User: The target is the phosphocarrier protein HPr from Collinsella.

Target sequence: MLEFSHVLLGPEGLHARPVTCICSEAHLWKSSITVTLGGLSVNATDLMGLMGLMAKCGDELIVTVNGPDEEACCEAMRSVFDF

Starting nanobody, numbered sequentially: QVQLVESGGGLVQAGGSLRLSCAVSGRGARLLSAGWFRQAPGKEREFVAGISWSDGKPYVADSAKGRFTISRDNAKNSVYLQMDSLKPEDTALYYCAALFGGNDEVELIPFPGLYWGQGTQVTVSS

Predicted complex (target, then binder):
Amino acid sequence: MLEFSHVLLGPEGLHARPVTCICSEAHLWKSSITVTLGGLSVNATDLMGLMGLMAKCGDELIVTVNGPDEEACCEAMRSVFDF
Amino acid sequence: QVQLVESGGGLVQAGGSLRLSCAVSGRGARLLSAGWFRQAPGKEREFVAGISWSDGKPYVADSAKGRFTISRDNAKNSVYLQMDSLKPEDTALYYCAALFGGNDEVELIPFPGLYWGQGTQVTVSS
Repeated sequence: MLEFSHVLLGPEGLHARPVTCICSEAHLWKSSITVTLGGLSVNATDLMGLMGLMAKCGDELIVTVNGPDEEACCEAMRSVFDF
Repeated sequence: QVQLVESGGGLVQAGGSLRLSCAVSGRGARLLSAGWFRQAPGKEREFVAGISWSDGKPYVADSAKGRFTISRDNAKNSVYLQMDSLKPEDTALYYCAALFGGNDEVELIPFPGLYWGQGTQVTVSS
């Protein structure tokens, strides 16, 4: 199991464009990918769940990756969180 | 080809209700989730409500919580937005959005993608 955090930098927070990128990448991997804000957790393959986090600029997201390809998956997910 | 058809928009007085419908069709594609976004003139498109297709779990934006209810009909591949206690600030073009995933039988759609309808206008007068 691998984990990293990301603080949202953009004024629009976690809006549809970055969420689509996150969700698209998540679907390429066998690992389970969970995005957590505070006490709320959603699977990164659930686009509407990601939108429902309502994450805003300055919020810290925790990304948890667990699975057979978790090392490569985690590296790819880190690259997607550039916003 | 994926097709999203919205209906149910219109002009309504403040305090009123509307029900939006979105029929989602697509050959061979698997629907993963669907929802509603809206865009008022001069503003960014914003999330309103969404629903996960596998378990029907709903998500509603803070601005609509307690007033809007999202639901689905799995058999008809349709998603609905019940909008109650409408306010003038709810005036916007409402878009249905659907996320589709790949299917082993349909390798021609290898990547889940977010698809948008053309939008239905909701206008709330005071």

Expert: Every structure and every effect on binding described here is computed, not measured.

User: The first mutant is A97H. Ala97, at the base of the binder's CDR3, only grazes the target's Met48. What does histidine do there?

Expert: It makes a far poorer predicted binder than the starting design, which remains the incumbent. No reliable placement on the target emerges. An imidazole ring may be too bulky and polar for the space beside Met48.

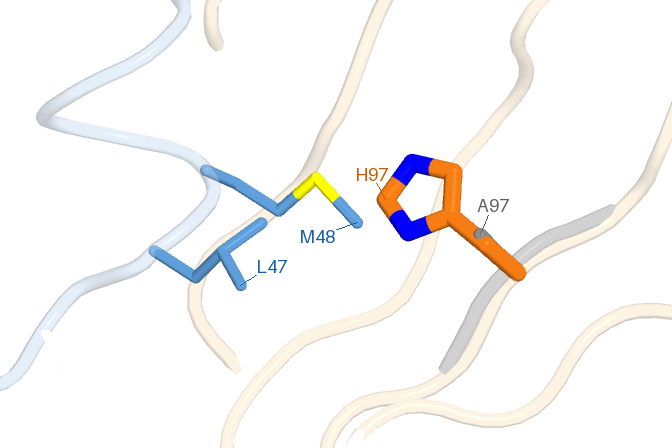
A97H overlaid on the earlier pose near Leu47 and Met48, with the old side chain gray, the new one orange and target residues blue. In every panel, a dashed line is a polar contact in that particular model; only those that persist from model to model count as bonds in the text.

User: What about Y59S? In CDR2, Tyr59 hydrogen-bonds to the target's Asp46 and lies against Met48, Gly49 and Gly52.

Expert: Computed binding goes down sharply, and the pose becomes uncertain. Serine keeps a hydroxyl but probably cannot reach Asp46, and it has no ring to cover the flat surface that the target's glycines offer.

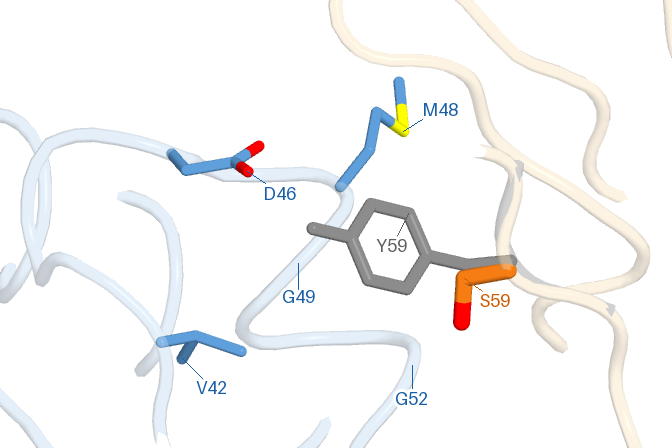
Y59S overlaid on the earlier pose, near target Asp46, Met48, Gly49 and Gly52.

User: Next is S33M+Y59T+F111S+L114V. Besides Tyr59, this replaces Ser33, Phe111 and Leu114, which rest on the target's Met48, Ser24 and Leu47, respectively.

Expert: The mutant underperforms badly in silico, with no dependable binding mode. Shrinking Tyr59, Phe111 and Leu114 plausibly strips away too much packing, though no single mutation can be blamed.

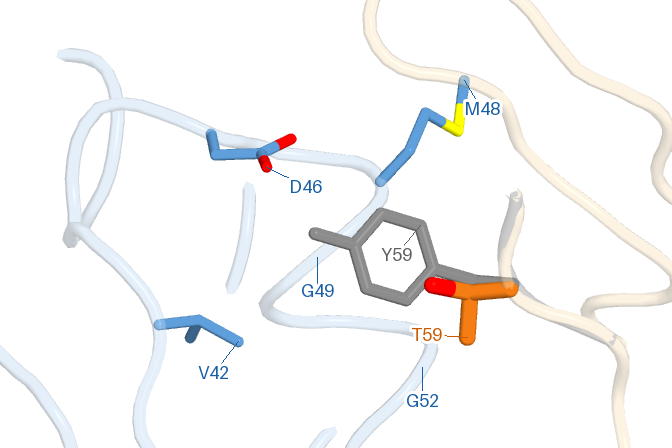
Y59T overlaid on the earlier pose, beside target Asp46, Met48, Gly49 and Gly52.

User: And G35I+Y59F? Gly35 in CDR1 just brushes the target's Met48, while Tyr59 supplies its ring and the hydrogen bond to Asp46.

Expert: The pair is predicted to impair binding severely, and the docking is unresolved. Phenylalanine lacks the hydroxyl for Asp46, and isoleucine adds bulk where there was no side chain. Either could be responsible.

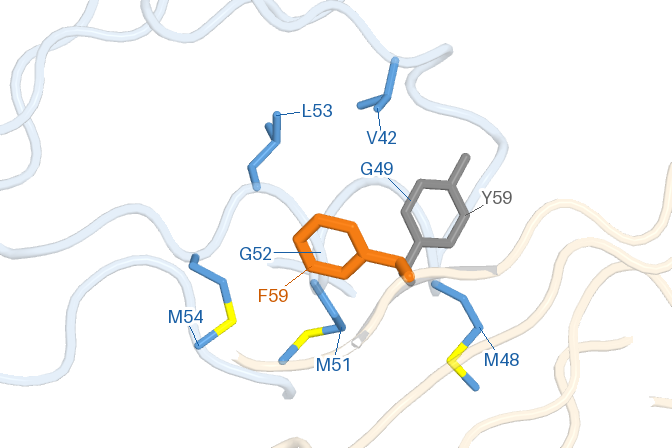
Y59F overlaid on the earlier pose, with target Met48, Gly49, Met51 and Gly52.

User: How does L32I+A34R+G35N+P112L fare? Leu32 skims the target's His27, Pro112 sits against it, and Ala34 and Gly35 lightly touch Met48.

Expert: It is a much poorer predicted binder, without a trustworthy pose. Larger polar residues near the greasy Met48 could be costly, as could losing proline's constraint on CDR3, but these effects cannot be separated.

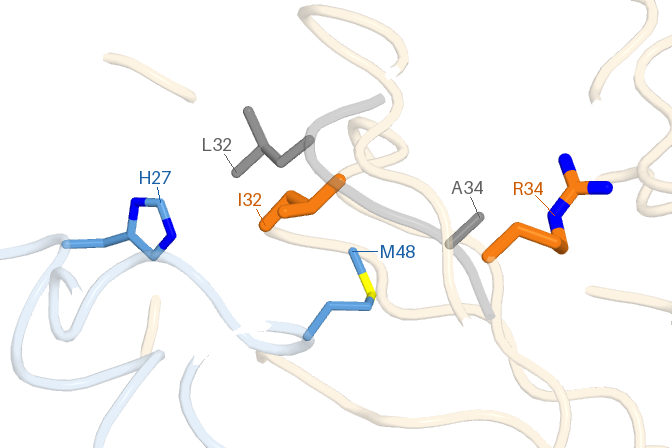
L32I and A34R, shown with target His27 and Met48.

User: Then comes G35L+L99Y. Gly35 is at the fringe of the target's Met48, and Leu99 in CDR3 leans on Leu47.

Expert: Computed binding falls steeply, and the complex has no well-defined arrangement. Leucine may crowd Met48, or tyrosine may bury its hydroxyl without a partner.

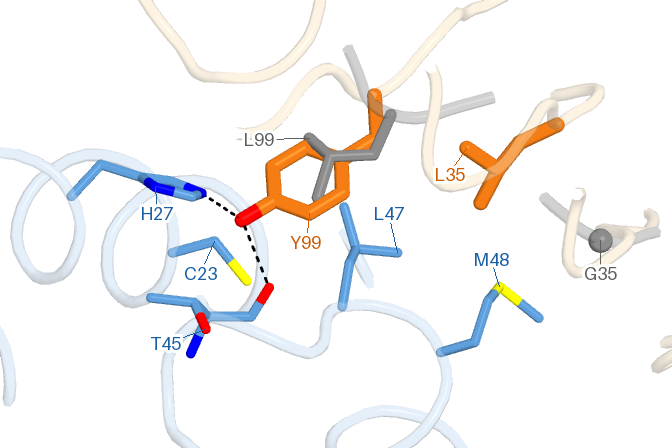
L99Y and G35L, near target Cys23, His27, Leu47 and Met48.

User: What of S33N+S52R? Ser33 contacts the target's Met48, and Ser52 in CDR2 hydrogen-bonds to Asp46.

Expert: Together they are predicted to diminish binding greatly, leaving the binder's position in doubt. Arginine could in principle pair with Asp46, so the larger, polar asparagine beside Met48 is a suspect, though an unconfirmed one.

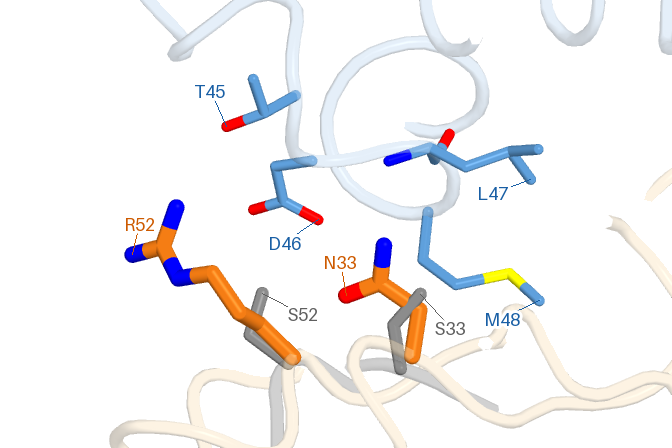
S33N and S52R overlaid on the earlier pose, near target Asp46, Leu47 and Met48.

User: L32R+S33W changes neighbors in CDR1. Leu32 has a glancing contact with the target's His27, and Ser33 nestles against Met48. What happens?

Expert: This mutant underperforms by a wide margin in silico and finds no convincing pose. Tryptophan may not fit where serine does, and arginine's charge may also be unwelcome.

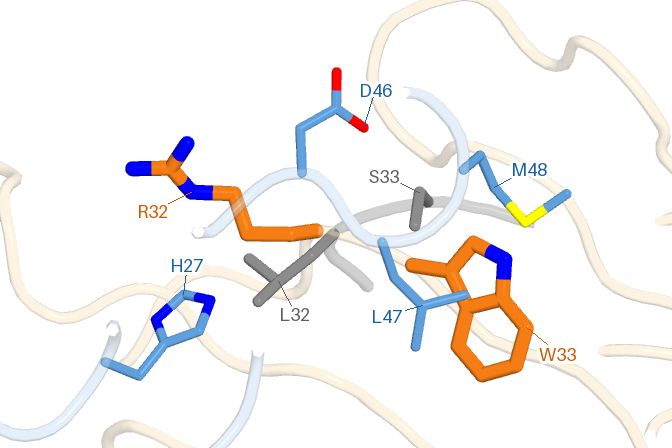
L32R and S33W, with target His27, Asp46, Leu47 and Met48.

User: And L32F+S33R+Y59L+F111G? Leu32 and Phe111 meet the target's His27 and Ser24, Ser33 meets Met48, and Tyr59 spans Asp46, Met48, Gly49 and Gly52.

Expert: Predicted binding is far poorer, so the starting design is still the incumbent. With no credible pose the cause is open, but the mutant both loses the tyrosine's hydrogen bond and puts a long, charged side chain by Met48.

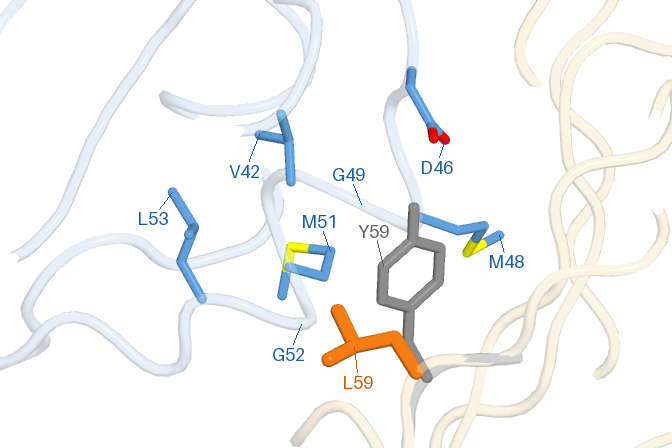
Y59L overlaid on the earlier pose, near target Asp46, Met48, Gly49 and Gly52.

User: Now L31I+L99F. Leu31 has no lasting contact with the target, and Leu99 rests on its Leu47. How does that compare?

Expert: It is a far better predicted binder and becomes the incumbent. Phe99 keeps the target's Leu47 and also reaches Cys23 and His27, while framework Phe37 gains contact with Ala16. The ring likely fills a largely nonpolar space between target helices more fully than leucine. Ile31 makes no persistent contact, though an indirect contribution cannot be excluded.

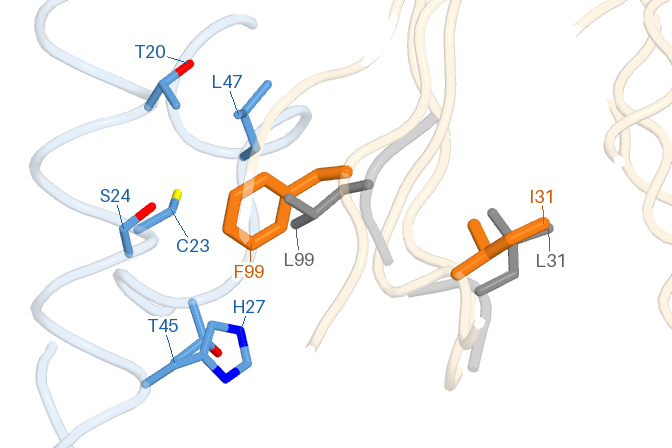
L99F and L31I, with target Cys23, Ser24, His27 and Leu47.

User: What does G102I do to that incumbent? Gly102 in CDR3 does not consistently touch the target.

Expert: Computed binding is essentially unchanged, and the mutation is not kept. Ile102 also stays clear of the target, so its hydrophobic surface presumably has nothing to engage.

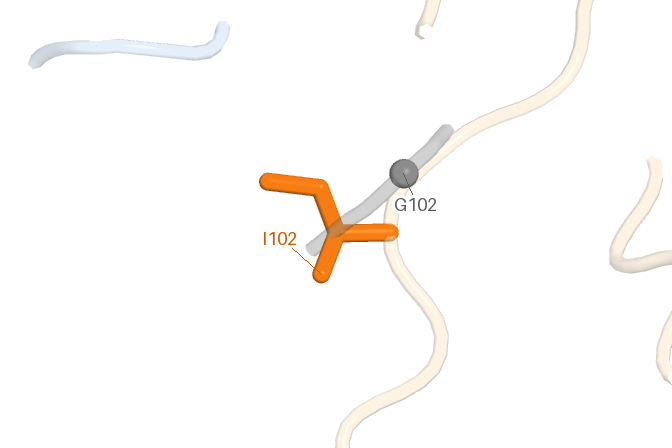
G102I, with no target residue close enough to be drawn.

User: And G35L alone, at the glycine that grazes the target's Met48?

Expert: It is predicted to impair binding heavily. Leu35 does press against Met48, but the binder's Ser33 loses that residue, and Phe37 loses both Met48 and Met51. Leucine seems to act as a wedge, gaining its own contact at its neighbors' expense. Crowding could also help explain the earlier mutants that enlarge Gly35.

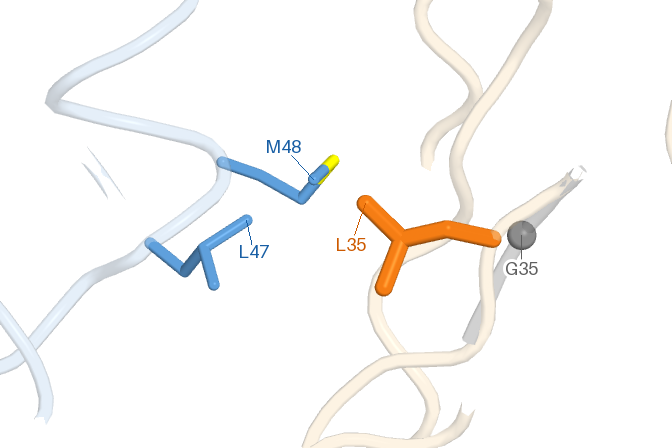
G35L near target Leu47 and Met48, with the old binder overlaid on the new pose.

User: Next is R30I+S52R+D104T+L108G. In the incumbent, Ser52 only brushes the target's Asp46, and the other three make no sustained contact. What is the result?

Expert: The combination is predicted to boost binding and takes over as the incumbent. Arg52 lies against Asp46 and forms a salt bridge with it, while Tyr59 loses the target's Gly52. The other new residues stay off the interface. The charge pair is the likeliest reason, although it is not isolated. The earlier result with S52R may therefore reflect S33N or the different background.

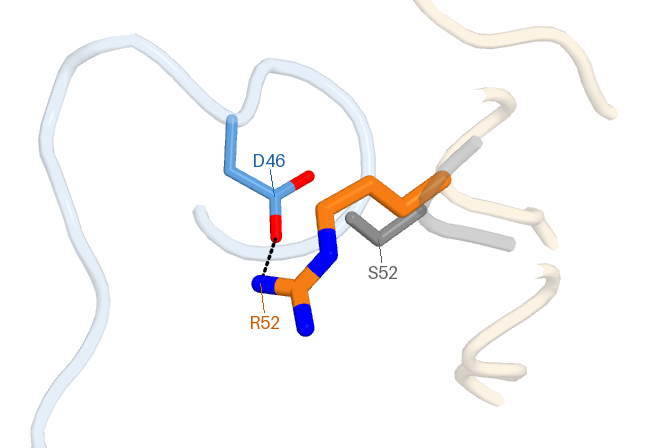
S52R beside target Asp46.

User: What about L114F? Leu114 in CDR3 now sits against the target's Thr20 and Leu47.

Expert: Computed binding drops a long way. Phe114 touches the same residues, so the contacts do not explain the loss. Perhaps a rigid ring fits this spot less well than leucine.

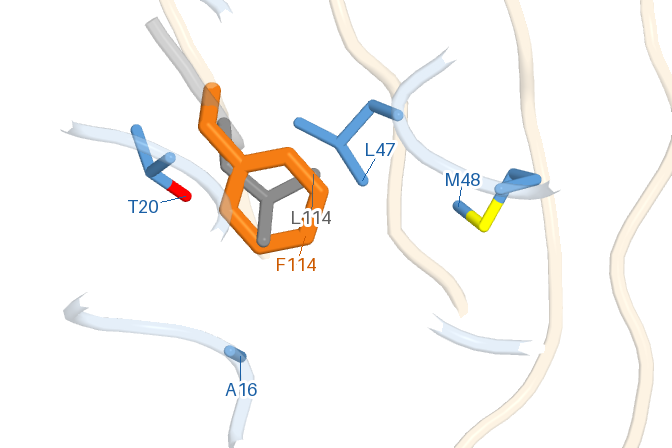
L114F among target Ala16, Thr20, Leu47 and Met48.

User: How about A34M+Y59H? Ala34 skims the target's Met48, and Tyr59 hydrogen-bonds to Asp46 while covering it, Met48 and Gly49.

Expert: The mutant performs about as well as the incumbent in silico and does not replace it. His59 preserves the hydrogen bond and the packing, Met34 still only skims Met48, and Ser33 loses its contact there. Histidine offers both a flat ring and a hydrogen-bond donor, a combination that serine, threonine, phenylalanine and leucine lack. That may be why it is tolerated, though those were tried before Phe99 and Arg52 arrived.

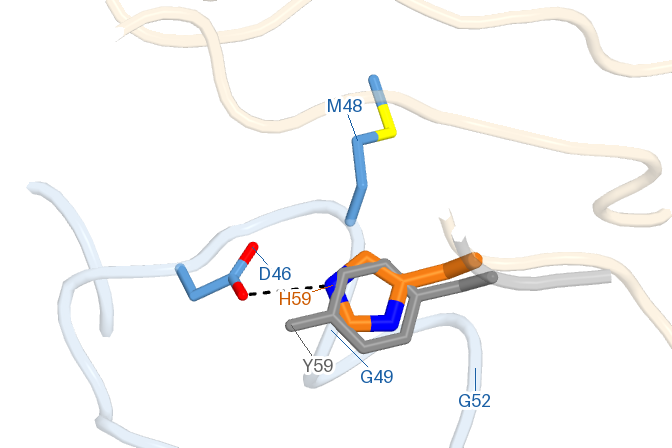
Y59H with target Asp46, Met48, Gly49 and Gly52.

User: Then R52Y+F99Y+P112Q+L114I. Arg52 pairs with the target's Asp46, and Phe99 contacts Cys23, His27 and Leu47. Pro112 just reaches Ser24, and Leu114 meets Thr20 and Leu47. How does it do?

Expert: It is predicted to diminish binding drastically, and no dependable pose remains. The salt bridge is no longer possible, a hydroxyl is added at a largely nonpolar site, and CDR3 loses its proline at 112. Any of these, or isoleucine's different branching, could contribute.

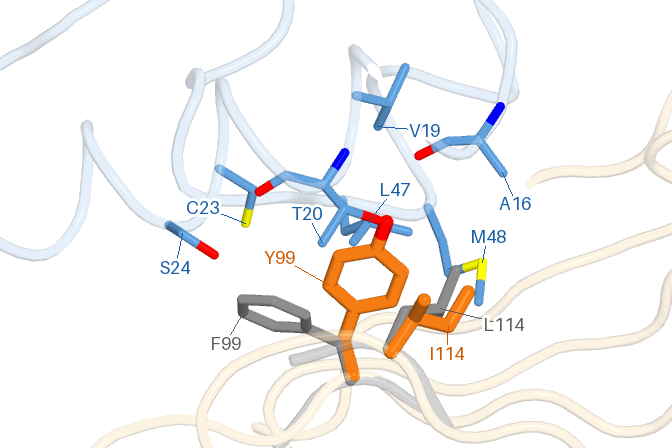
F99Y and L114I overlaid on the earlier pose, near target Thr20, Cys23, Ser24 and Leu47.

User: And G113E? Gly113 in CDR3 has no stable contact with the target.

Expert: Computed binding goes up, making this mutant the incumbent. Glu113 makes no persistent contact itself, but the backbone of neighboring Pro112 gains a hydrogen bond to the target's Ser24. Replacing a flexible glycine may settle the loop into a shape that allows this bond.

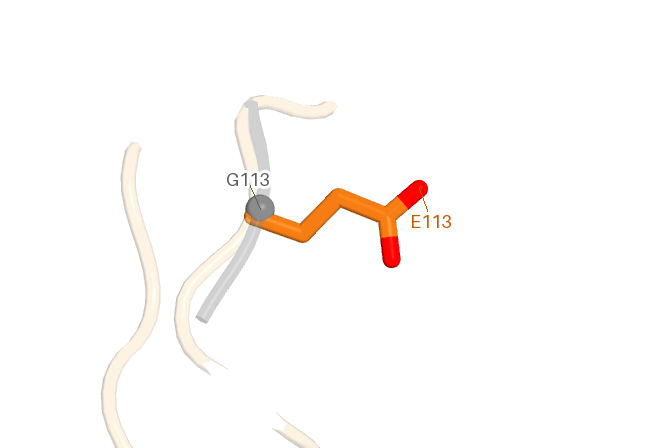
G113E, with no target residue within drawing distance.

User: Which design is best overall, and what does this target want from a binder?

Expert: The best carries R30I+L31I+S52R+L99F+D104T+L108G+G113E. It is a far better predicted binder than the start, with a confidently modelled interface.

Final sequence: QVQLVESGGGLVQAGGSLRLSCAVSGRGAIILSAGWFRQAPGKEREFVAGIRWSDGKPYVADSAKGRFTISRDNAKNSVYLQMDSLKPEDTALYYCAAFFGGNTEVEGIPFPELYWGQGTQVTVSS

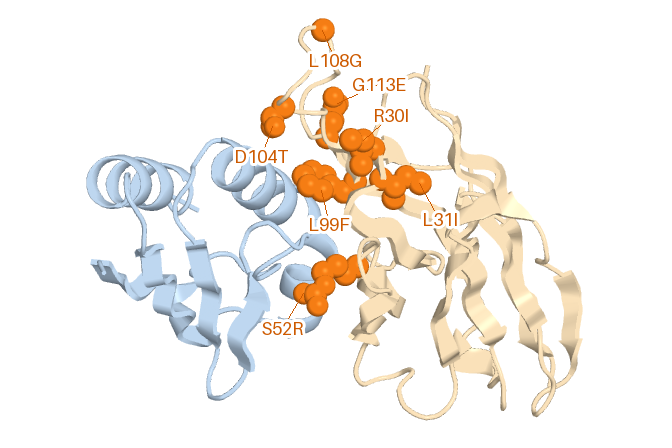
The final complex, with the target pale blue, the binder pale orange and side chains that differ from the start as orange spheres.

The predictions favor close-fitting hydrophobic cover for the target's helices. The binder's Phe99 spans Cys23, His27 and Leu47, and Leu114 covers Thr20 and Leu47, where leucine is preferred to phenylalanine. The framework contributes too: Phe37 meets the target's Ala16, Met48 and Met51, Phe47 meets Met51, Gly52 and Met54, and Trp116 meets Ala16.

At the target's Asp46, they favor a positive charge from binder position 52 and a hydrogen-bonding ring, tyrosine or histidine, from position 59. At its Ser24, they favor a backbone hydrogen bond from Pro112, seen when glutamate replaces glycine at 113.

Around the target's Met48, the predictions favor keeping the binder's Gly35 and Ala97 small, and probably Ser33, which is only changed in combinations. They argue against adding bulk there, against serine at 59 and, less certainly, against tyrosine at 99. The binder's Glu44 remains near the like-charged Glu12 of the target, but no mutant tests whether that matters.